User: How can an antibody grip a mostly helical surface where acidic and basic side chains lie beside exposed hydrophobic ones? The target is an ArnR1-like winged helix-turn-helix domain-containing protein from the Asgard group.

Target: MPMVELVAKRLLTRNPHIGLGVVDLIVLLWLFTNPYDNNRRQLSSMKNILKMTETIQSPTGRVNLTDEELTQVVLGSLKRLKEKQLIYIRSAGVHYIRATLTQKGIDLVESSLPSGVLRRVTEEFGDNP

Starting antibody Fv: VH: EVQLVESGGGLVQPGGSLRLSCAASGFTVKNQYMNWVRQAPGKGLEWVGEIKNELSGYTTHYAESVKGRFTISRDDSKNSLYLQMNSLKTEDTAVYYCARNQFRLGRNRGLIRGRYPWGQGTTVTVSS VL: DIVMTQTPLSLSVTPGQPASISCKSSQSSPFFPDSDFLNWVLQKPGQSPQRLIYEGSKRFSGVPDRFSGSGSGTDFTLKISRVEAEDVGVYYCMQDLDGWTFGQGTKLEIK

Model: It has to cover nonpolar surface while finding partners for the charges it takes out of water. All structures and binding effects here are computed, not measured. H: and L: mark the binder's heavy and light chains, target residues have no prefix, and numbering is sequential along each chain. Each variant is built on the parent, the best design so far.

User: Should I expect H:Y33->G + L:L97->I to leave binding intact, or change it?

Model: Expect a large change for the worse. In the parent, H:Y33 of CDR-H1 rests against S115 and R119, while L:L97 of CDR-L3 meets P114 and forms a backbone hydrogen bond with G116. Glycine removes the ring and isoleucine branches closer to the backbone. Either could matter, but the variant has no reliable pose.

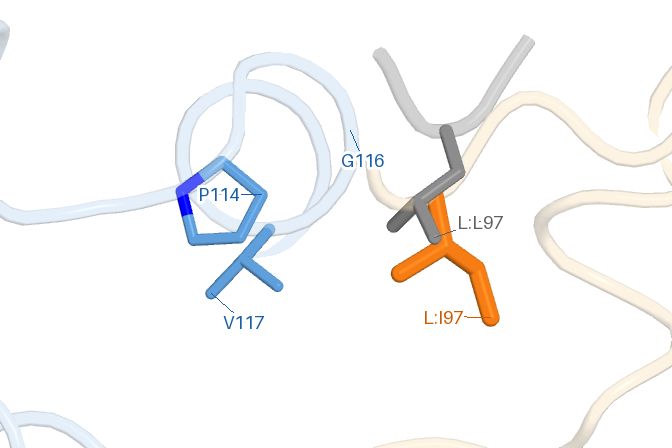
L:L97->I near P114, G116 and V117, with the old side chain gray, the new one orange and target residues blue. Only one of the repeated predictions is pictured each time, with dashes for its possible hydrogen bonds; some don't hold up in repeat predictions, and the text doesn't count them.

User: Does H:S56->M + L:P30->G retain, exceed or fall short of the parent's binding?

Model: It is predicted to fall far short. H:S56 in CDR-H2 hydrogen-bonds to E110, and L:P30 in CDR-L1 grazes R10. The new contacts are uncertain, though methionine lacks the bonding hydroxyl and glycine may loosen its loop.

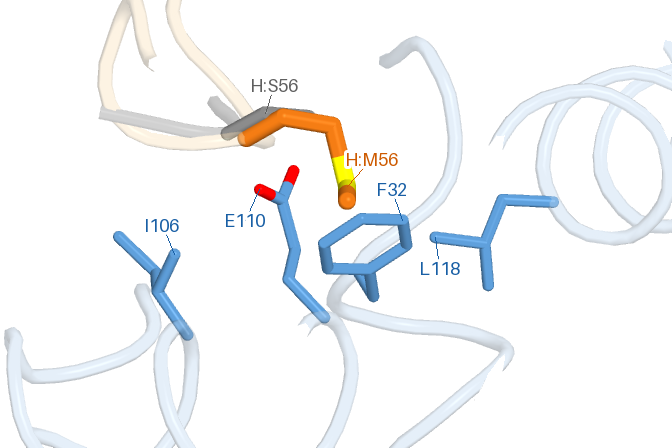
H:S56->M overlaid on the parent's pose, near F32, I106, E110 and L118.

User: Does H:T59->V weaken or strengthen the association?

Model: It weakens the predicted association. H:T59 in CDR-H2 also hydrogen-bonds to E110. Valine has nearly the same shape, with a methyl replacing the hydroxyl, so losing that bond is the likely cause, although the variant cannot be placed with confidence.

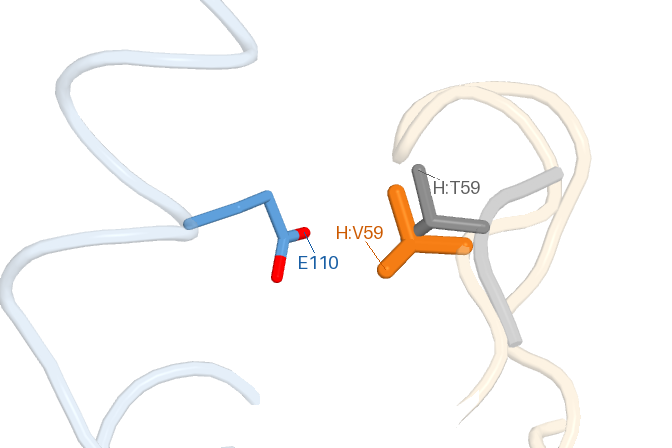
H:T59->V beside E110.

User: Does H:N101->D + H:L105->Q make this a weaker binder?

Model: Yes, it is predicted to be weaker. Both positions are in CDR-H3, where H:N101 only brushes R119 and H:L105 has no consistent target contact. With no dependable pose for the variant, the contacts do not explain the loss.

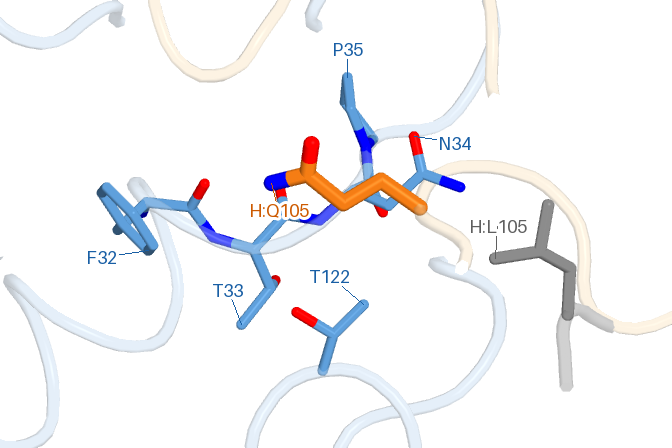
H:L105->Q overlaid on the parent's pose, with F32, T33, N34, P35 and T122.

User: Would H:N101->R + L:D98->G leave binding intact, or change it?

Model: Predicted binding changes greatly for the worse. Arginine brings positive charge near R119, and glycine removes the CDR-L3 side chain at P114. Repulsion and lost packing are both plausible, but the new arrangement is unresolved.

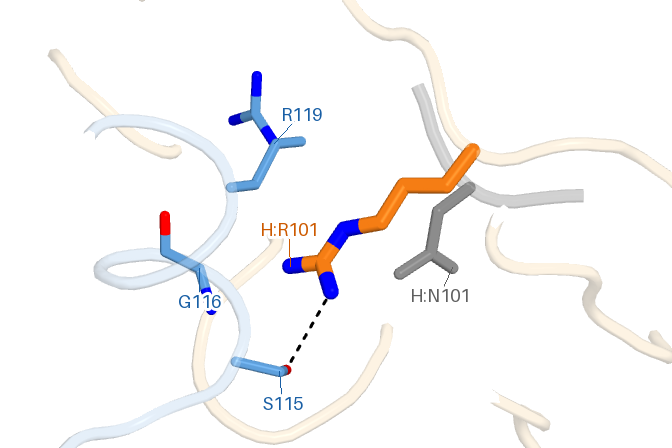
H:N101->R near S115, G116 and R119.

User: Does H:E50->I + H:K52->Y match, exceed or fall short of the parent?

Model: Its computed binding falls far short. In the parent's CDR-H2, H:E50 hydrogen-bonds to S115, while H:K52 lies against S115 and forms a salt bridge with E110. No trustworthy pose emerges, but bulky uncharged replacements probably suit this polar patch poorly.

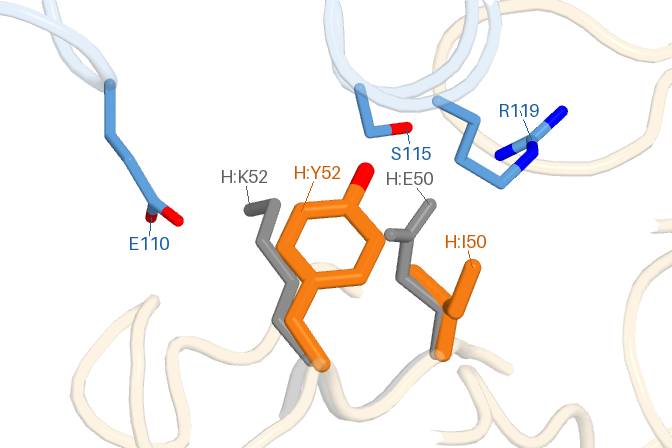
H:E50->I + H:K52->Y overlaid on the parent's pose, near E110, S115 and R119.

User: Is the association weaker or stronger with H:L55->A?

Model: Stronger, by prediction. This CDR-H2 leucine lies against N34 and P35, whereas alanine, in a shifted pose, skims Q103, I106, D107 and E110. H:Y33 gains L118, and H:Q102 and H:L111 reach R119, while L:F31 loses V7 and L:F32 loses R120. Alanine touches so little that the benefit probably comes from letting the antibody settle differently. This becomes the parent.

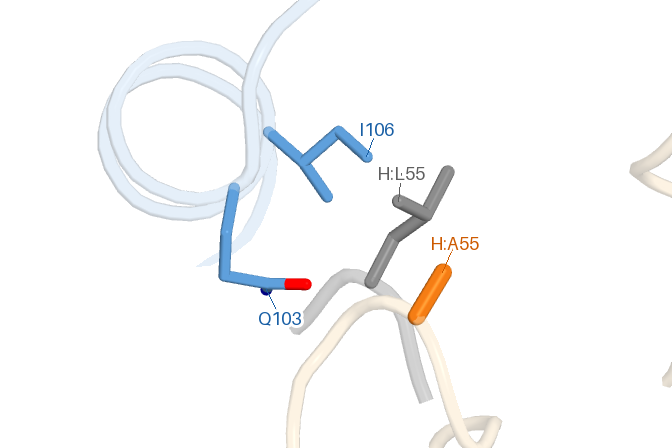
H:L55->A near Q103 and I106, with the old binder overlaid on the new pose.

User: Does H:N53->H + L:P30->S make the antibody a weaker binder?

Model: No, a stronger one is predicted. H:N53 in CDR-H2 hardly reaches E110, but histidine offers both a ring and polar nitrogens, packing against target F32 and hydrogen-bonding to N34. Neither L:P30 nor L:S30 has a steady target contact.

The pose moves again. H:Y33 trades L118 for R119, H:K52 gains S115 and H:S56 gains target F32, while H:Q102 and H:F103 lose R119. Histidine offers the more visible explanation, but its effect is not isolated. Both edits carry forward.

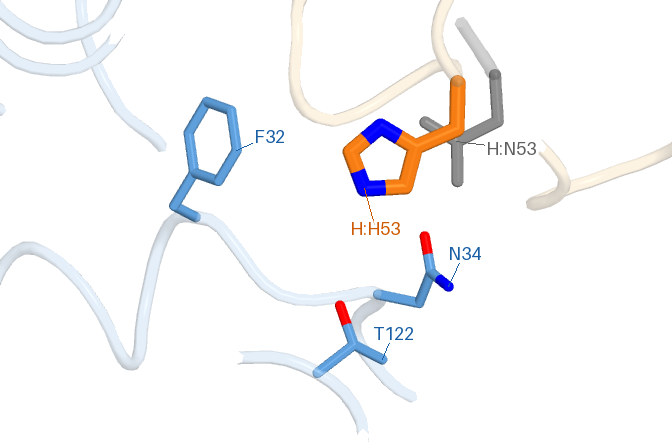
H:N53->H near F32, N34 and T122, with the old binder overlaid on the new pose.

User: Should I expect L:P33->H + L:D98->G to preserve binding, or alter it?

Model: Expect it to become much worse. L:P33 in CDR-L1 just touches L6, while L:D98 meets P114 and hydrogen-bonds to the S115 backbone. The variant's placement is uncertain. Losing the aspartate's contacts or the proline's rigidity could each contribute.

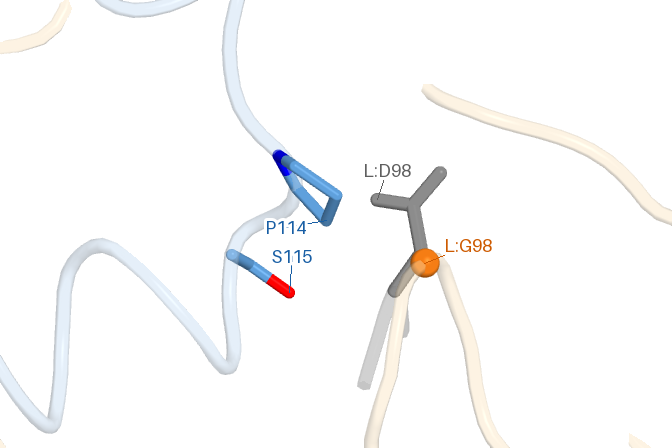
L:D98->G beside P114 and S115.

User: Does L:D36->E + L:F37->L retain the parent's binding, exceed it or fall short?

Model: It falls far short in the predictions. Within CDR-L1, L:D36 now only grazes R120, but L:F37 covers G116, V117 and R120. Leucine may fit this helix less well than a flat ring, and glutamate pushes the charge farther out. There is no reliable pose to tell these effects apart.

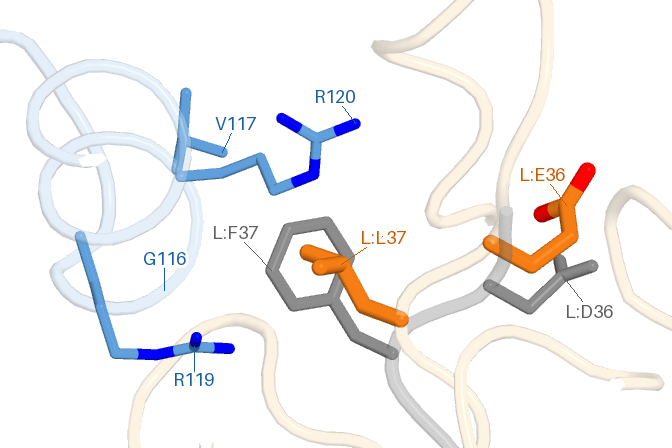
L:D36->E + L:F37->L near G116, V117, R119 and R120.

User: Does L:F31->H weaken or strengthen the association?

Model: It greatly weakens the modelled association. The CDR-L1 phenylalanine nestles among V7, R10, L113 and V117, whereas histidine keeps only R10, adding a hydrogen bond to it. As the pose shifts, L:F32 gains R10 and V117 and H:F103 gains R119, but H:Y33, H:K52 and H:S56 lose their packing against R119, E110 and target F32, respectively. A new hydrogen bond apparently cannot repay the lost hydrophobic cover.

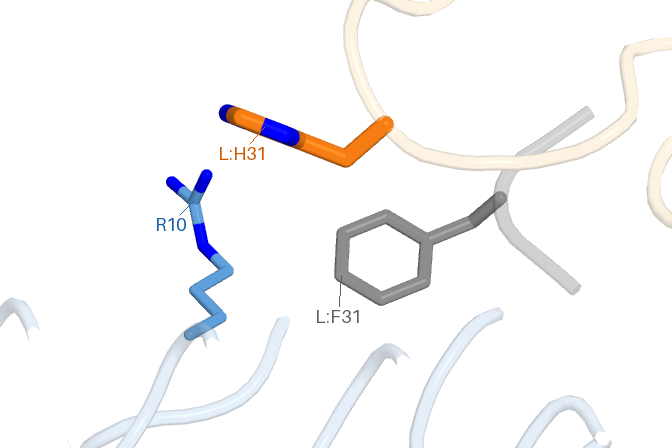
L:F31->H beside R10, with the old binder overlaid on the new pose.

User: Does H:N101->D + L:S29->L make this a weaker binder?

Model: No, predicted binding is stronger. H:N101 now rests against R119, and the similarly sized aspartate keeps that contact while adding a salt bridge. Neither L:S29 nor L:L29 steadily contacts the target, though nearby L:F31 gains L6.

Charge pairing plausibly helps, yet the same aspartate was in a losing variant with H:L105->Q. Both the partner edit and the parent's pose differ, so aspartate cannot take sole credit. Both edits join the parent.

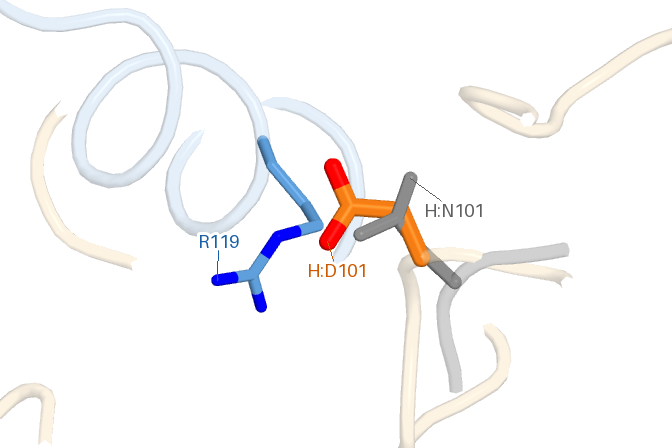
H:N101->D beside R119.

User: Should binding stay intact with H:K52->N + L:E55->K, or change?

Model: It is expected to change for the worse. H:K52 lies along E110 and S115, while the shorter asparagine only brushes E110 and target F32. In CDR-L2, L:E55 forms a salt bridge with R120, and lysine puts a like charge against it instead.

H:A55 gains P35, L:S35 and L:D36 gain backbone hydrogen bonds with R120, and H:R104 is no longer close to that arginine, but H:H53 loses target F32. The gains seem too small to offset the lost packing and charge pairing.

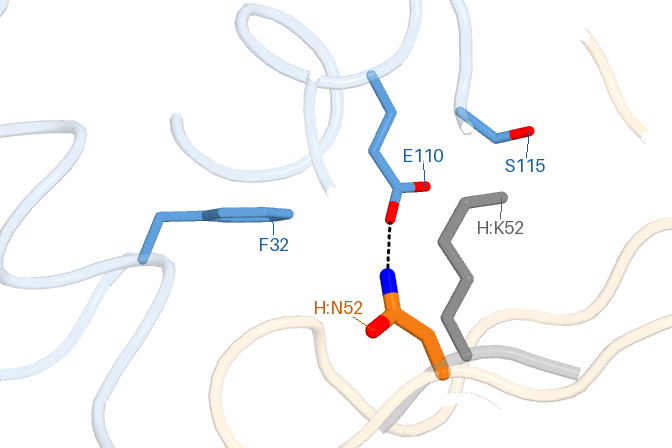
H:K52->N near F32, E110 and S115.

User: Does H:N31->S + L:G99->P retain, exceed or fall short of the parent's binding?

Model: It is predicted to fall short. H:N31 in CDR-H1 hydrogen-bonds to N34, and the shorter serine keeps the contact without the bond. L:G99 in CDR-L3 makes a backbone hydrogen bond to S115, which proline, rigid and lacking an amide hydrogen, scarcely touches. Either lost bond could account for the result.

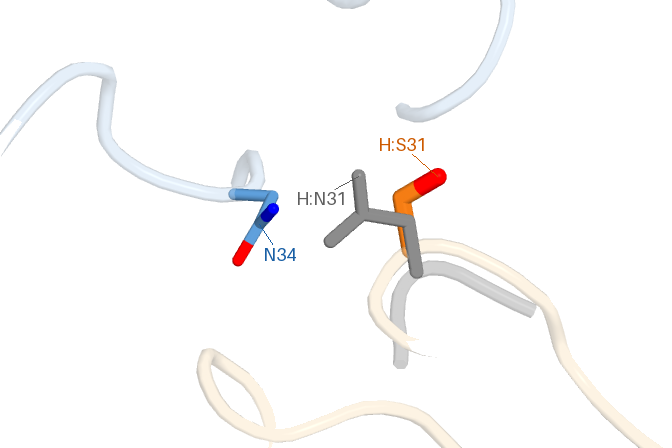
H:N31->S beside N34.

User: Does H:G57->S + L:F31->L loosen or tighten the association?

Model: It loosens the computed association. H:G57 in CDR-H2 skims I106, as does serine. L:F31 sits against L6, V7, R10 and V117, but leucine only grazes L6, R10 and V117. H:Y33 gains S115 and L:S35 gains a backbone hydrogen bond with R120, while the L:E55 salt bridge breaks. Hydrophobicity without the ring's reach may be insufficient, though the serine could also contribute.

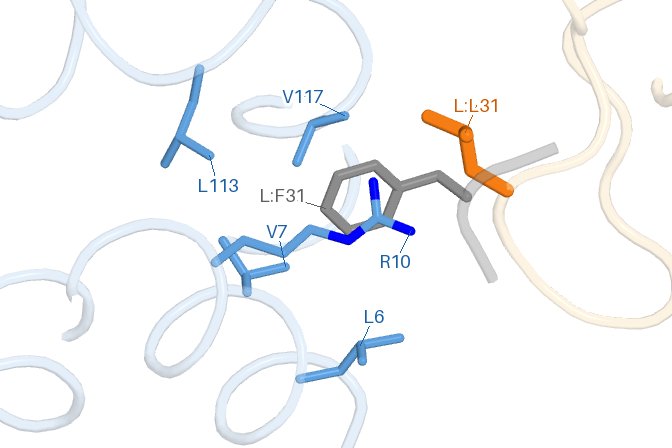
L:F31->L among L6, V7, R10, L113 and V117.

User: Is the antibody a weaker binder with H:K52->R + L:F31->L?

Model: Yes, far weaker by prediction. Arginine keeps the lysine's contact with S115 and forms a salt bridge with E110, but leucine retains only R10 of the ring's partners. The changes at H:Y33, L:S35 and L:E55 recur, and H:A55 gains P35. Uncovering the hydrophobic patch probably hurts, and the bulkier arginine may have its own cost despite the salt bridge.

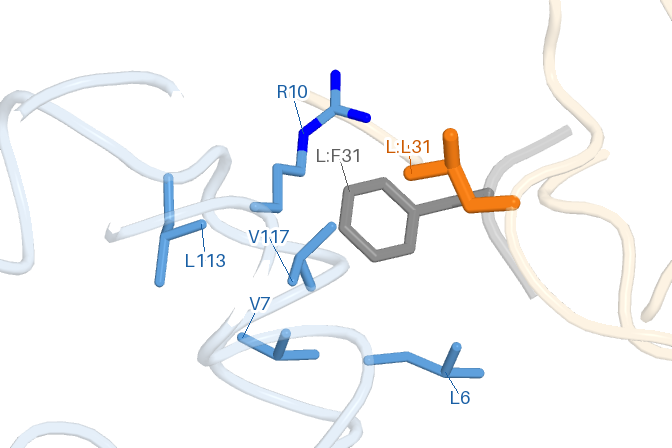
L:F31->L with L6, V7, R10, L113 and V117.

User: Should I expect H:G106->K + L:F37->V to leave binding intact, or change it?

Model: Expect a steep decline. H:G106 in CDR-H3 lightly touches E123, G126 and D127, and L:F37 covers G116 and V117. Lysine complements the nearby acids in charge but may not fit, while valine offers much less surface than phenylalanine. Without a dependable pose, both explanations remain tentative.

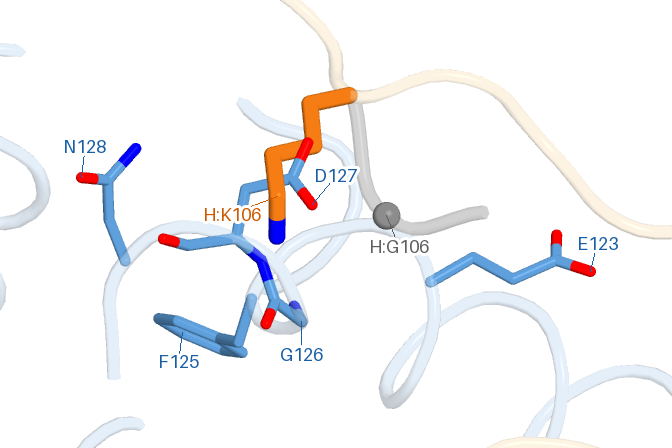
H:G106->K overlaid on the parent's pose, near E123, F125, G126, D127 and N128.

User: Which design comes out best overall?

Model: The one carrying H:N53->H + H:L55->A + H:N101->D + L:S29->L + L:P30->S. It is predicted to bind far better than the start, and its interface is modelled with confidence.

Final sequence: VH: EVQLVESGGGLVQPGGSLRLSCAASGFTVKNQYMNWVRQAPGKGLEWVGEIKHEASGYTTHYAESVKGRFTISRDDSKNSLYLQMNSLKTEDTAVYYCARDQFRLGRNRGLIRGRYPWGQGTTVTVSS VL: DIVMTQTPLSLSVTPGQPASISCKSSQSLSFFPDSDFLNWVLQKPGQSPQRLIYEGSKRFSGVPDRFSGSGSGTDFTLKISRVEAEDVGVYYCMQDLDGWTFGQGTKLEIK

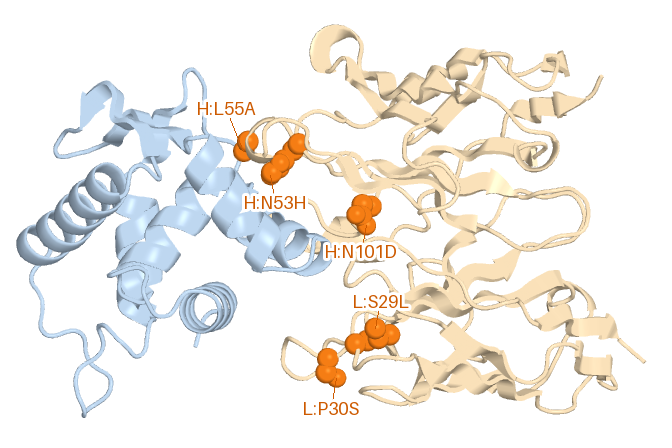
The final complex, with the target pale blue, the binder pale orange and side chains that differ from the start as orange spheres.

User: What does this target want from a binder?

Model: The predictions favor aromatic cover on its hydrophobic patch, with L:F31 against L6, V7, R10 and V117, L:F32 against M3, L6 and V7, and L:F37 over G116 and V117. The evidence is most direct for L:F31.

They also favor acids around the arginines, with H:D101 and L:D96 at R119 and L:E55 at R120. E110 suits the hydroxyl of H:T59, with the long H:K52 alongside, and S115 takes a hydrogen bond from H:E50. CDR-L3 holds P114 through G116 by packing at L:L97 and L:D98 and backbone bonds at L:L97 and L:G99. Near N34, the favored arrangement has a small H:A55 and a hydrogen-bonding H:N31, with the H:H53 ring against target F32 and, in the final model, bonded to T122.

The predictions argue against shrinking the CDR-L1 rings or making them polar, removing hydrogen-bonding groups, and adding positive charge beside R119 or R120. Much of this rests on paired edits, so the firmest lessons are phenylalanine over histidine at L:31, threonine over valine at H:59 and alanine over leucine at H:55.